# Substitutions in a nanobody against a Marinimicrobia pyrophosphokinase

The target was 2-amino-4-hydroxy-6-hydroxymethyldihydropteridine pyrophosphokinase from a Marinimicrobia bacterium.

Target sequence: MTEPIQAFLSLGSNLGDPASQIHSALNKMRNHPLISVERLSALYRTEPVDAPGQSDFINCAVELFTDLNPESLLAVCLEIEEQSGRIRSGKKNAPRTLDIDIIFYGDVQLDTNTLRIPHPRYMNRRFVLEPLAEIAPNFICPDTGFTSAEALNRCGDRSRVELLESEVLA

Starting nanobody, numbered sequentially: EVQLVESGGGLVQAGGSLRLSCAASGSNIRSSWVGWYRQAPGKQRVVVASIFSIGLIEYSNSVKGRFTISRDNAKNTVYLQMNSLKPEDTAVYYCWLLDFDFDVYWGQGTQVTVSS

This is the structural model for those sequences.
């Protein structure tokens, strides 16, 4: 079987121009021959985790289809993150201005030193589940059997997650 | 200007072998995703294989175990060794490169024809 695998990513940024950084990351993903971006959520403003002085995050979810295996998809995500930090600071090891997490990769459950799928904390992160449920409410989470909508309803994270303008990233 | 030049295509009998080459200029394959697509007449392009700079390699299921992708960084060239060829492998094979800036480039393709 050679069909591409459905995957879901979560993107977040809270420094510089977060929406522009997310847009740039999506354009890079679209250019990868083994990645097809299918759906994008709206942008959400979300509360930072226990970090005094940090601004709110902008988050979104991405549905894509890929011929890359999980570690290769991770490599793409890491390269995009690194470029975002390099552009902003000019330093290779600067703090990241963009976070890209793989939440699901098909029905795979993977736990290695470098990669855990489903993402180990997604069930407790409203800023992941709100955008995910927007674009894929009926997706079955492989670890629990819940739909994304059910996972959101069960989420105990009470952090503020606010839908920004209904403008869709192009 | 980035250019990709494929070579090594041709007519081969089923069970035979071919080696495709893709020479890149204007971009360094060492830090790039590089790979091969193929397209049979009237069908969509399909993935054949890809390789990333740190040895991450992908194969489609239809070619796994029969095809091997490799690279020679000194020659800035990617290879596709195709063994145990079947008539369904008949297609135009395209080399592609995704550079450090995530700009994609395509070769013009090389025809592979496998006769029974």

All structures and outcomes here were computed rather than measured, and real binding may differ.

## Step 1: Phe52Ile and Ile57Tyr

In the binder's CDR2, Phe52 rested on target Ala75, while Ile57 grazed target Asn69. The pair of substitutions was predicted to be strongly detrimental to binding. Ile52 contacted target Leu68 and Ser72, which binder Trp33 lost, suggesting disrupted packing. The starting design remained the incumbent.

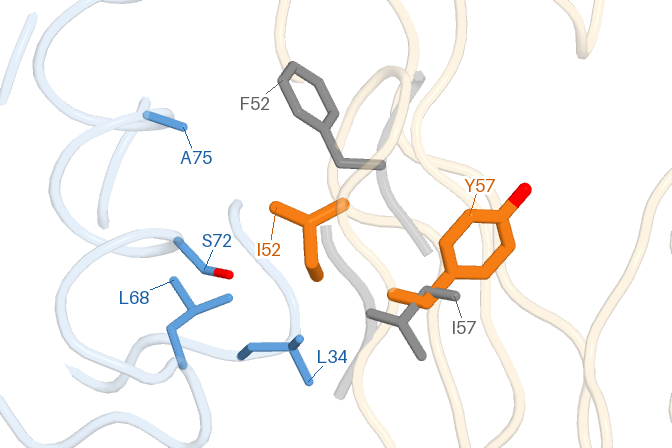
Phe52Ile and Ile57Tyr near target Leu68, Ser72 and Ala75, with old side chains gray, new ones orange and target residues blue. The close-ups each come from a single predicted structure, whose polar contacts are dashed; the text goes by what most predictions agree on, which may be fewer bonds.

## Step 2: Leu98Val and Asp103Asn

In CDR3, Leu98 lay against target Asn31, His32 and Pro33, and Asp103 brushed target Asn31. The computed verdict was a severely impaired binder. The variant could not be placed reliably; perhaps valine was too short, though neither substitution was tested alone.

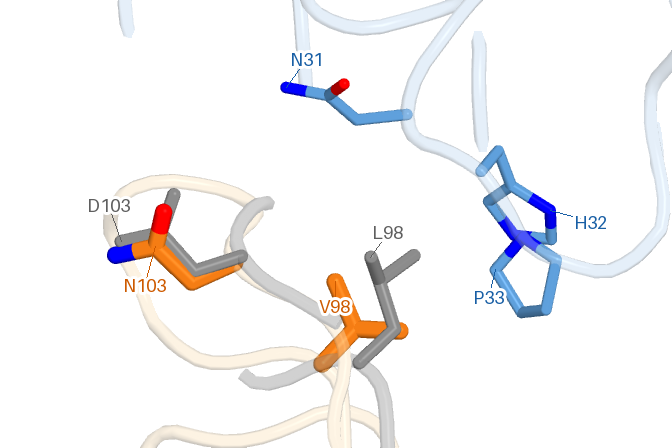
Leu98Val and Asp103Asn beside target Asn31, His32 and Pro33.

## Step 3: Ile57Asp and Phe102Ser

Binder Ile57 was peripheral, but CDR3's Phe102 nestled among the target's helical Lys28, Val76, Glu79, Ile80 and Gln83, its backbone hydrogen-bonded to target Asn31. The complex was expected to be far looser than the incumbent's. No dependable pose emerged, plausibly because serine could not fill the ring's space.

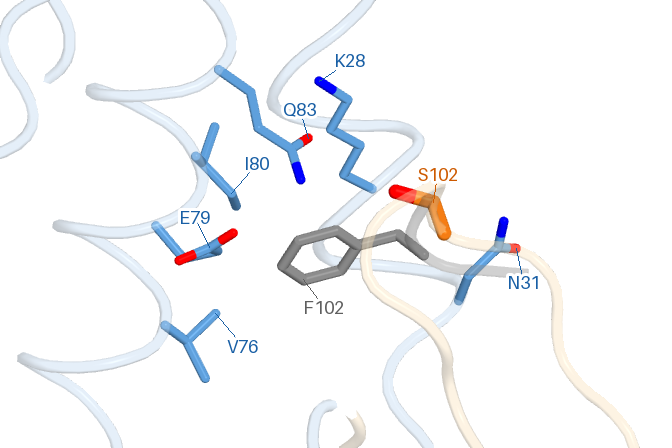
Phe102Ser, overlaid on the incumbent's pose, with target Lys28, Val76 and Ile80.

## Step 4: Phe102Tyr

This substitution only added a hydroxyl to the binder ring lying against target Val76 and Ile80. Here it sharply lowered predicted binding. The pose became uncertain, suggesting that this partly hydrophobic site could not accommodate a polar tip.

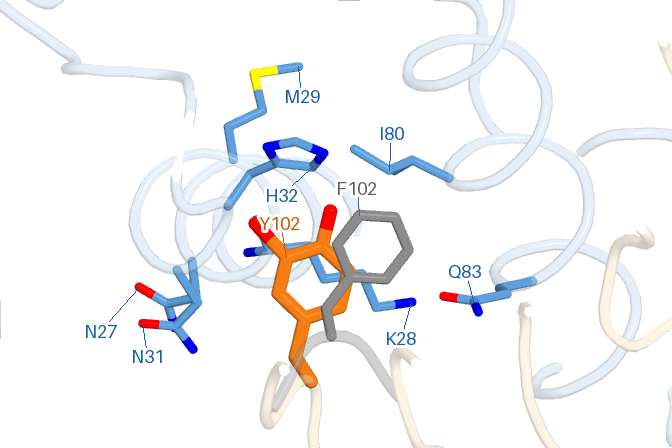
Phe102Tyr among target Lys28, Asn31, Ile80 and Gln83.

## Step 5: Glu58Gly and Asp103Tyr

CDR2's Glu58 touched target Leu68 and hydrogen-bonded to target Asn69 and Ser72; binder Asp103 made little contact. According to the prediction, the variant bound far worse than the incumbent. It had no convincing placement. Glycine's lack of a hydrogen-bonding side chain, or tyrosine's bulk, may have been responsible.

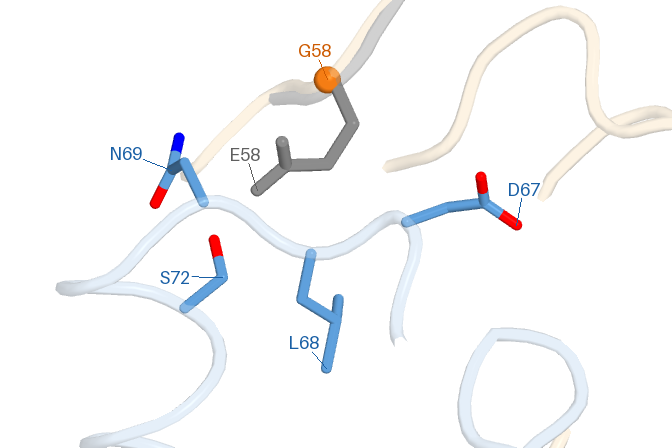
Glu58Gly, overlaid on the incumbent's pose, with target Leu68, Asn69 and Ser72.

## Step 6: Leu56Ser and Phe100Ile

CDR2's Leu56 contacted target Glu71 and Ser72, while CDR3's Phe100 met target Gln83 and Arg86. The new sequence was modelled as binding more loosely. Both smaller residues scarcely reached the target, and the backbone hydrogen bond to target Gln83 disappeared, so either substitution could have contributed.

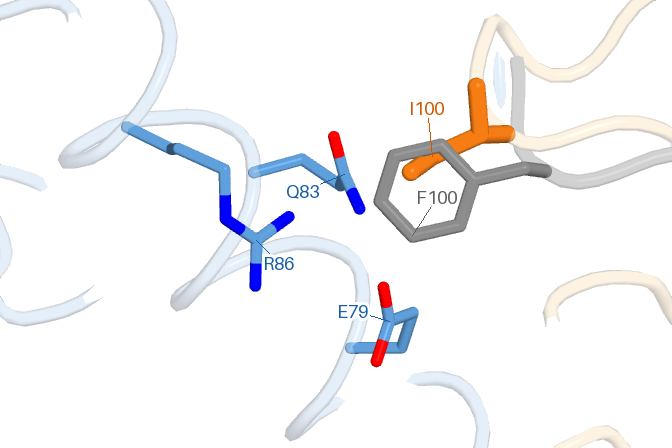
Phe100Ile near target Glu79, Gln83 and Arg86.

## Step 7: Phe52Trp

Binder Phe52, against target Ala75, received a larger ring. For predicted binding, this was about neutral, and the incumbent stayed. Tryptophan touched the same alanine, its extra surface apparently finding no partner.

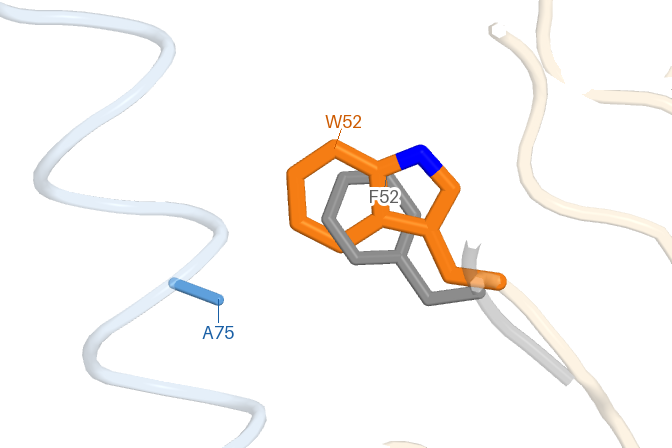
Phe52Trp beside target Ala75.

## Step 8: Glu58Tyr and Phe102Ser

Binder Glu58 bonded to target Asn69 and Ser72, and binder Phe102 sat against the target's helices. The predicted verdict was a greatly impaired binder. No trustworthy pose was found, as with Phe102Ser earlier, although replacing the glutamate may also have hurt.

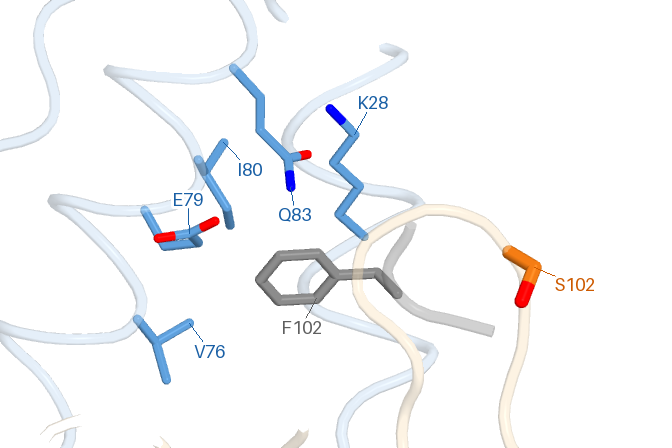
Phe102Ser, overlaid on the incumbent's pose, with target Val76, Glu79 and Ile80.

## Step 9: Trp33Arg

In CDR1, Trp33 covered target His32, Leu68, Ser72 and Val76. The complex bearing arginine was expected to be much looser than the incumbent's. Its geometry was unresolved; a long, positively charged side chain may have suited this patch poorly.

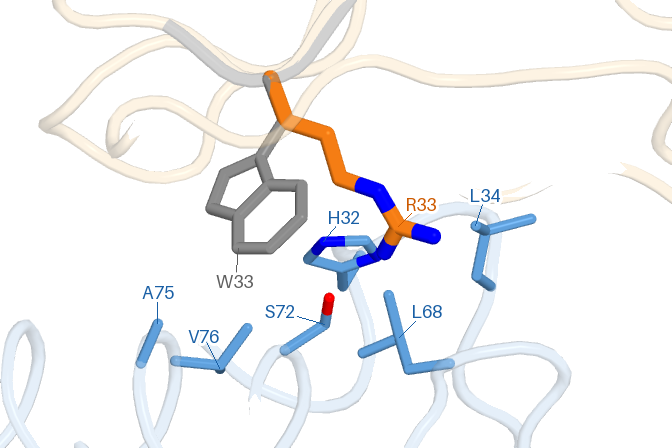
Trp33Arg, overlaid on the incumbent's pose, with target His32, Leu68, Ser72 and Val76.

## Step 10: Ser53Arg and Glu58Asp

In CDR2, Ser53 had no lasting contact, whereas Glu58 bonded to target Asn69 and Ser72. Here the substitutions raised predicted binding, and the variant became the incumbent. Arg53 formed a salt bridge with target Glu79, while the shorter Asp58 preserved the hydrogen bonds. The new charge pair was a plausible cause, but this step did not isolate it.

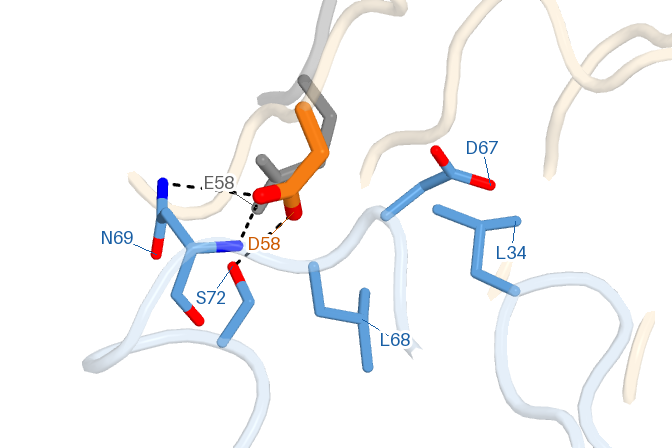
Glu58Asp beside target Leu68, Asn69 and Ser72.

## Step 11: Trp33Asp

Binder Trp33 now touched target His32, Leu68, Ser72, Ala75 and Val76. According to the prediction, the variant bound better than the incumbent, and it was carried forward. Asp33 only skimmed target His32, while binder Phe52 settled onto target Leu68 and Ser72, and binder Arg53 added packing against target Glu79. These contacts did not clearly explain the gain. Possibly a small acid allowed its neighbors to adjust where arginine had not, though arginine was tried in an earlier background.

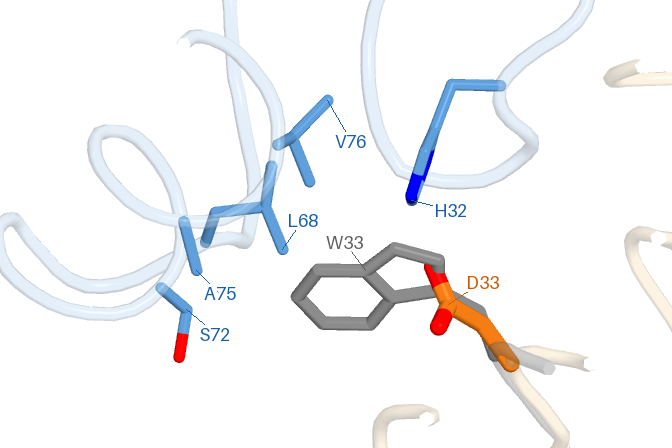
Trp33Asp with target His32, Leu68, Ser72, Ala75 and Val76.

## Step 12: Ser50Gly and Phe52Ser

In CDR2, Ser50 grazed target Leu34, and Phe52 leaned on target Leu68 and Ser72. The new sequence was computed to bind more tightly and became the incumbent. Neither new residue held a contact, but binder Asp58 regained packing with target Leu68 and a hydrogen bond to the backbone of target Asn69. Framework Tyr37 also gained packing against target Pro33. Although binder Arg53 and Ile54 lost some packing, less bulk may have let the nanobody seat better.

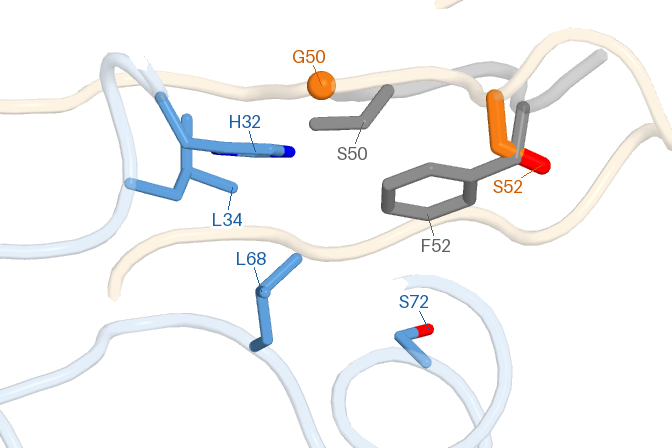
Ser50Gly and Phe52Ser near target Leu34, Leu68 and Ser72.

## Step 13: Arg53Ser and Leu98Phe

Binder Arg53 paired with target Glu79, and binder Leu98 lay along target Asn31, His32 and Pro33. Together the substitutions were predicted to be highly detrimental. Phe98 kept leucine's partners, but the salt bridge vanished and binder Phe102 lost target Val76. The missing charge probably mattered, though crowding by the new ring remained possible.

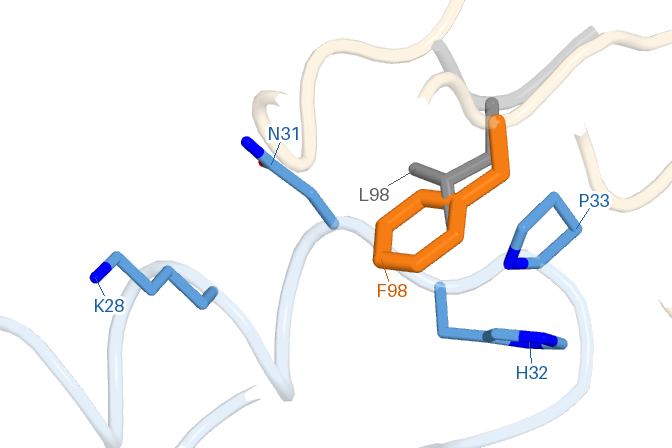
Leu98Phe beside target Asn31, His32 and Pro33.

## Step 14: Trp96His and Leu98Met

CDR3's Trp96 covered target Pro33 and Leu34, while binder Leu98 met the same loop. The modelled verdict was a badly impaired binder. No reliable arrangement emerged, perhaps because a smaller, polar ring and a more flexible chain fitted this nonpolar surface poorly.

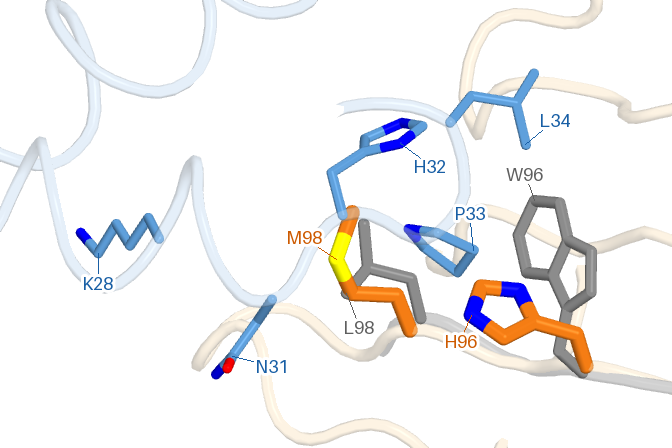
Trp96His and Leu98Met, overlaid on the incumbent's pose, with target His32, Pro33 and Leu34.

## Step 15: Asp58Asn and Phe100Lys

Binder Asp58 bonded to target Asn69 and Ser72, while binder Phe100 met target Gln83 through packing and a backbone hydrogen bond. The complex was expected to be about as tight as the incumbent's, and the substitutions were not kept. Asn58 retained the hydrogen bonds, suggesting that charge was dispensable there. Lys100 lost the packing but kept the backbone bond, unlike isoleucine earlier.

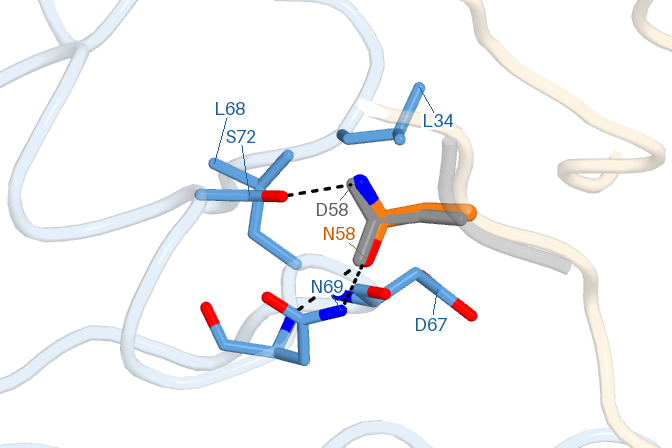
Asp58Asn beside target Leu68, Asn69 and Ser72.

## The final design

The best design came from step 12 and carried Trp33Asp, Ser50Gly, Phe52Ser, Ser53Arg and Glu58Asp. It was predicted to bind far better than the start, with a confidently modelled interface.

Final sequence: EVQLVESGGGLVQAGGSLRLSCAASGSNIRSSDVGWYRQAPGKQRVVVAGISRIGLIDYSNSVKGRFTISRDNAKNTVYLQMNSLKPEDTAVYYCWLLDFDFDVYWGQGTQVTVSS

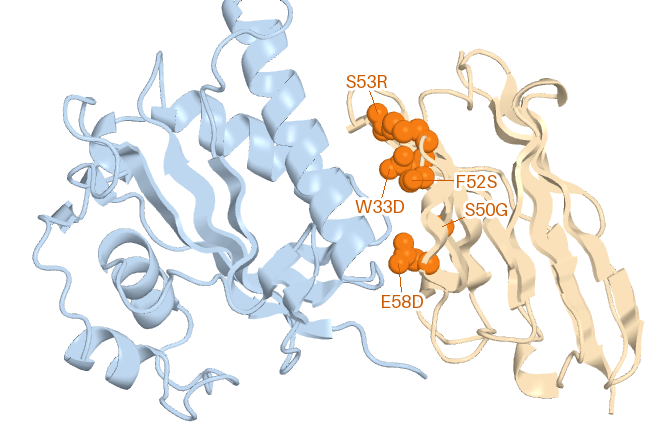
The final complex, with the target pale blue, the binder pale orange and side chains differing from the start as orange spheres.

## What the predictions favored

In CDR3, the predictions favored hydrophobic anchors: Phe102 against the target's helices, and Trp96 and Leu98 around target Pro33. Only position 102 was probed alone. Framework Tyr37 and Val47 added support at target Pro33 and Leu34, respectively.

Polar contacts complemented these: arginine at binder position 53 for target Glu79, a short hydrogen-bonding aspartate or asparagine at 58 for target Asn69 and Ser72, and a backbone bond from 100 to target Gln83. Small residues suited binder positions 33, 50 and 52, at least alongside Arg53 and Asp58.

The clearest binder substitutions to avoid were Phe102Tyr and Trp33Arg. With less certainty, paired changes also argued against serine at 102, glycine or tyrosine at 58, shrinking Leu56 and Phe100 together, and replacing Arg53, Trp96 or Leu98.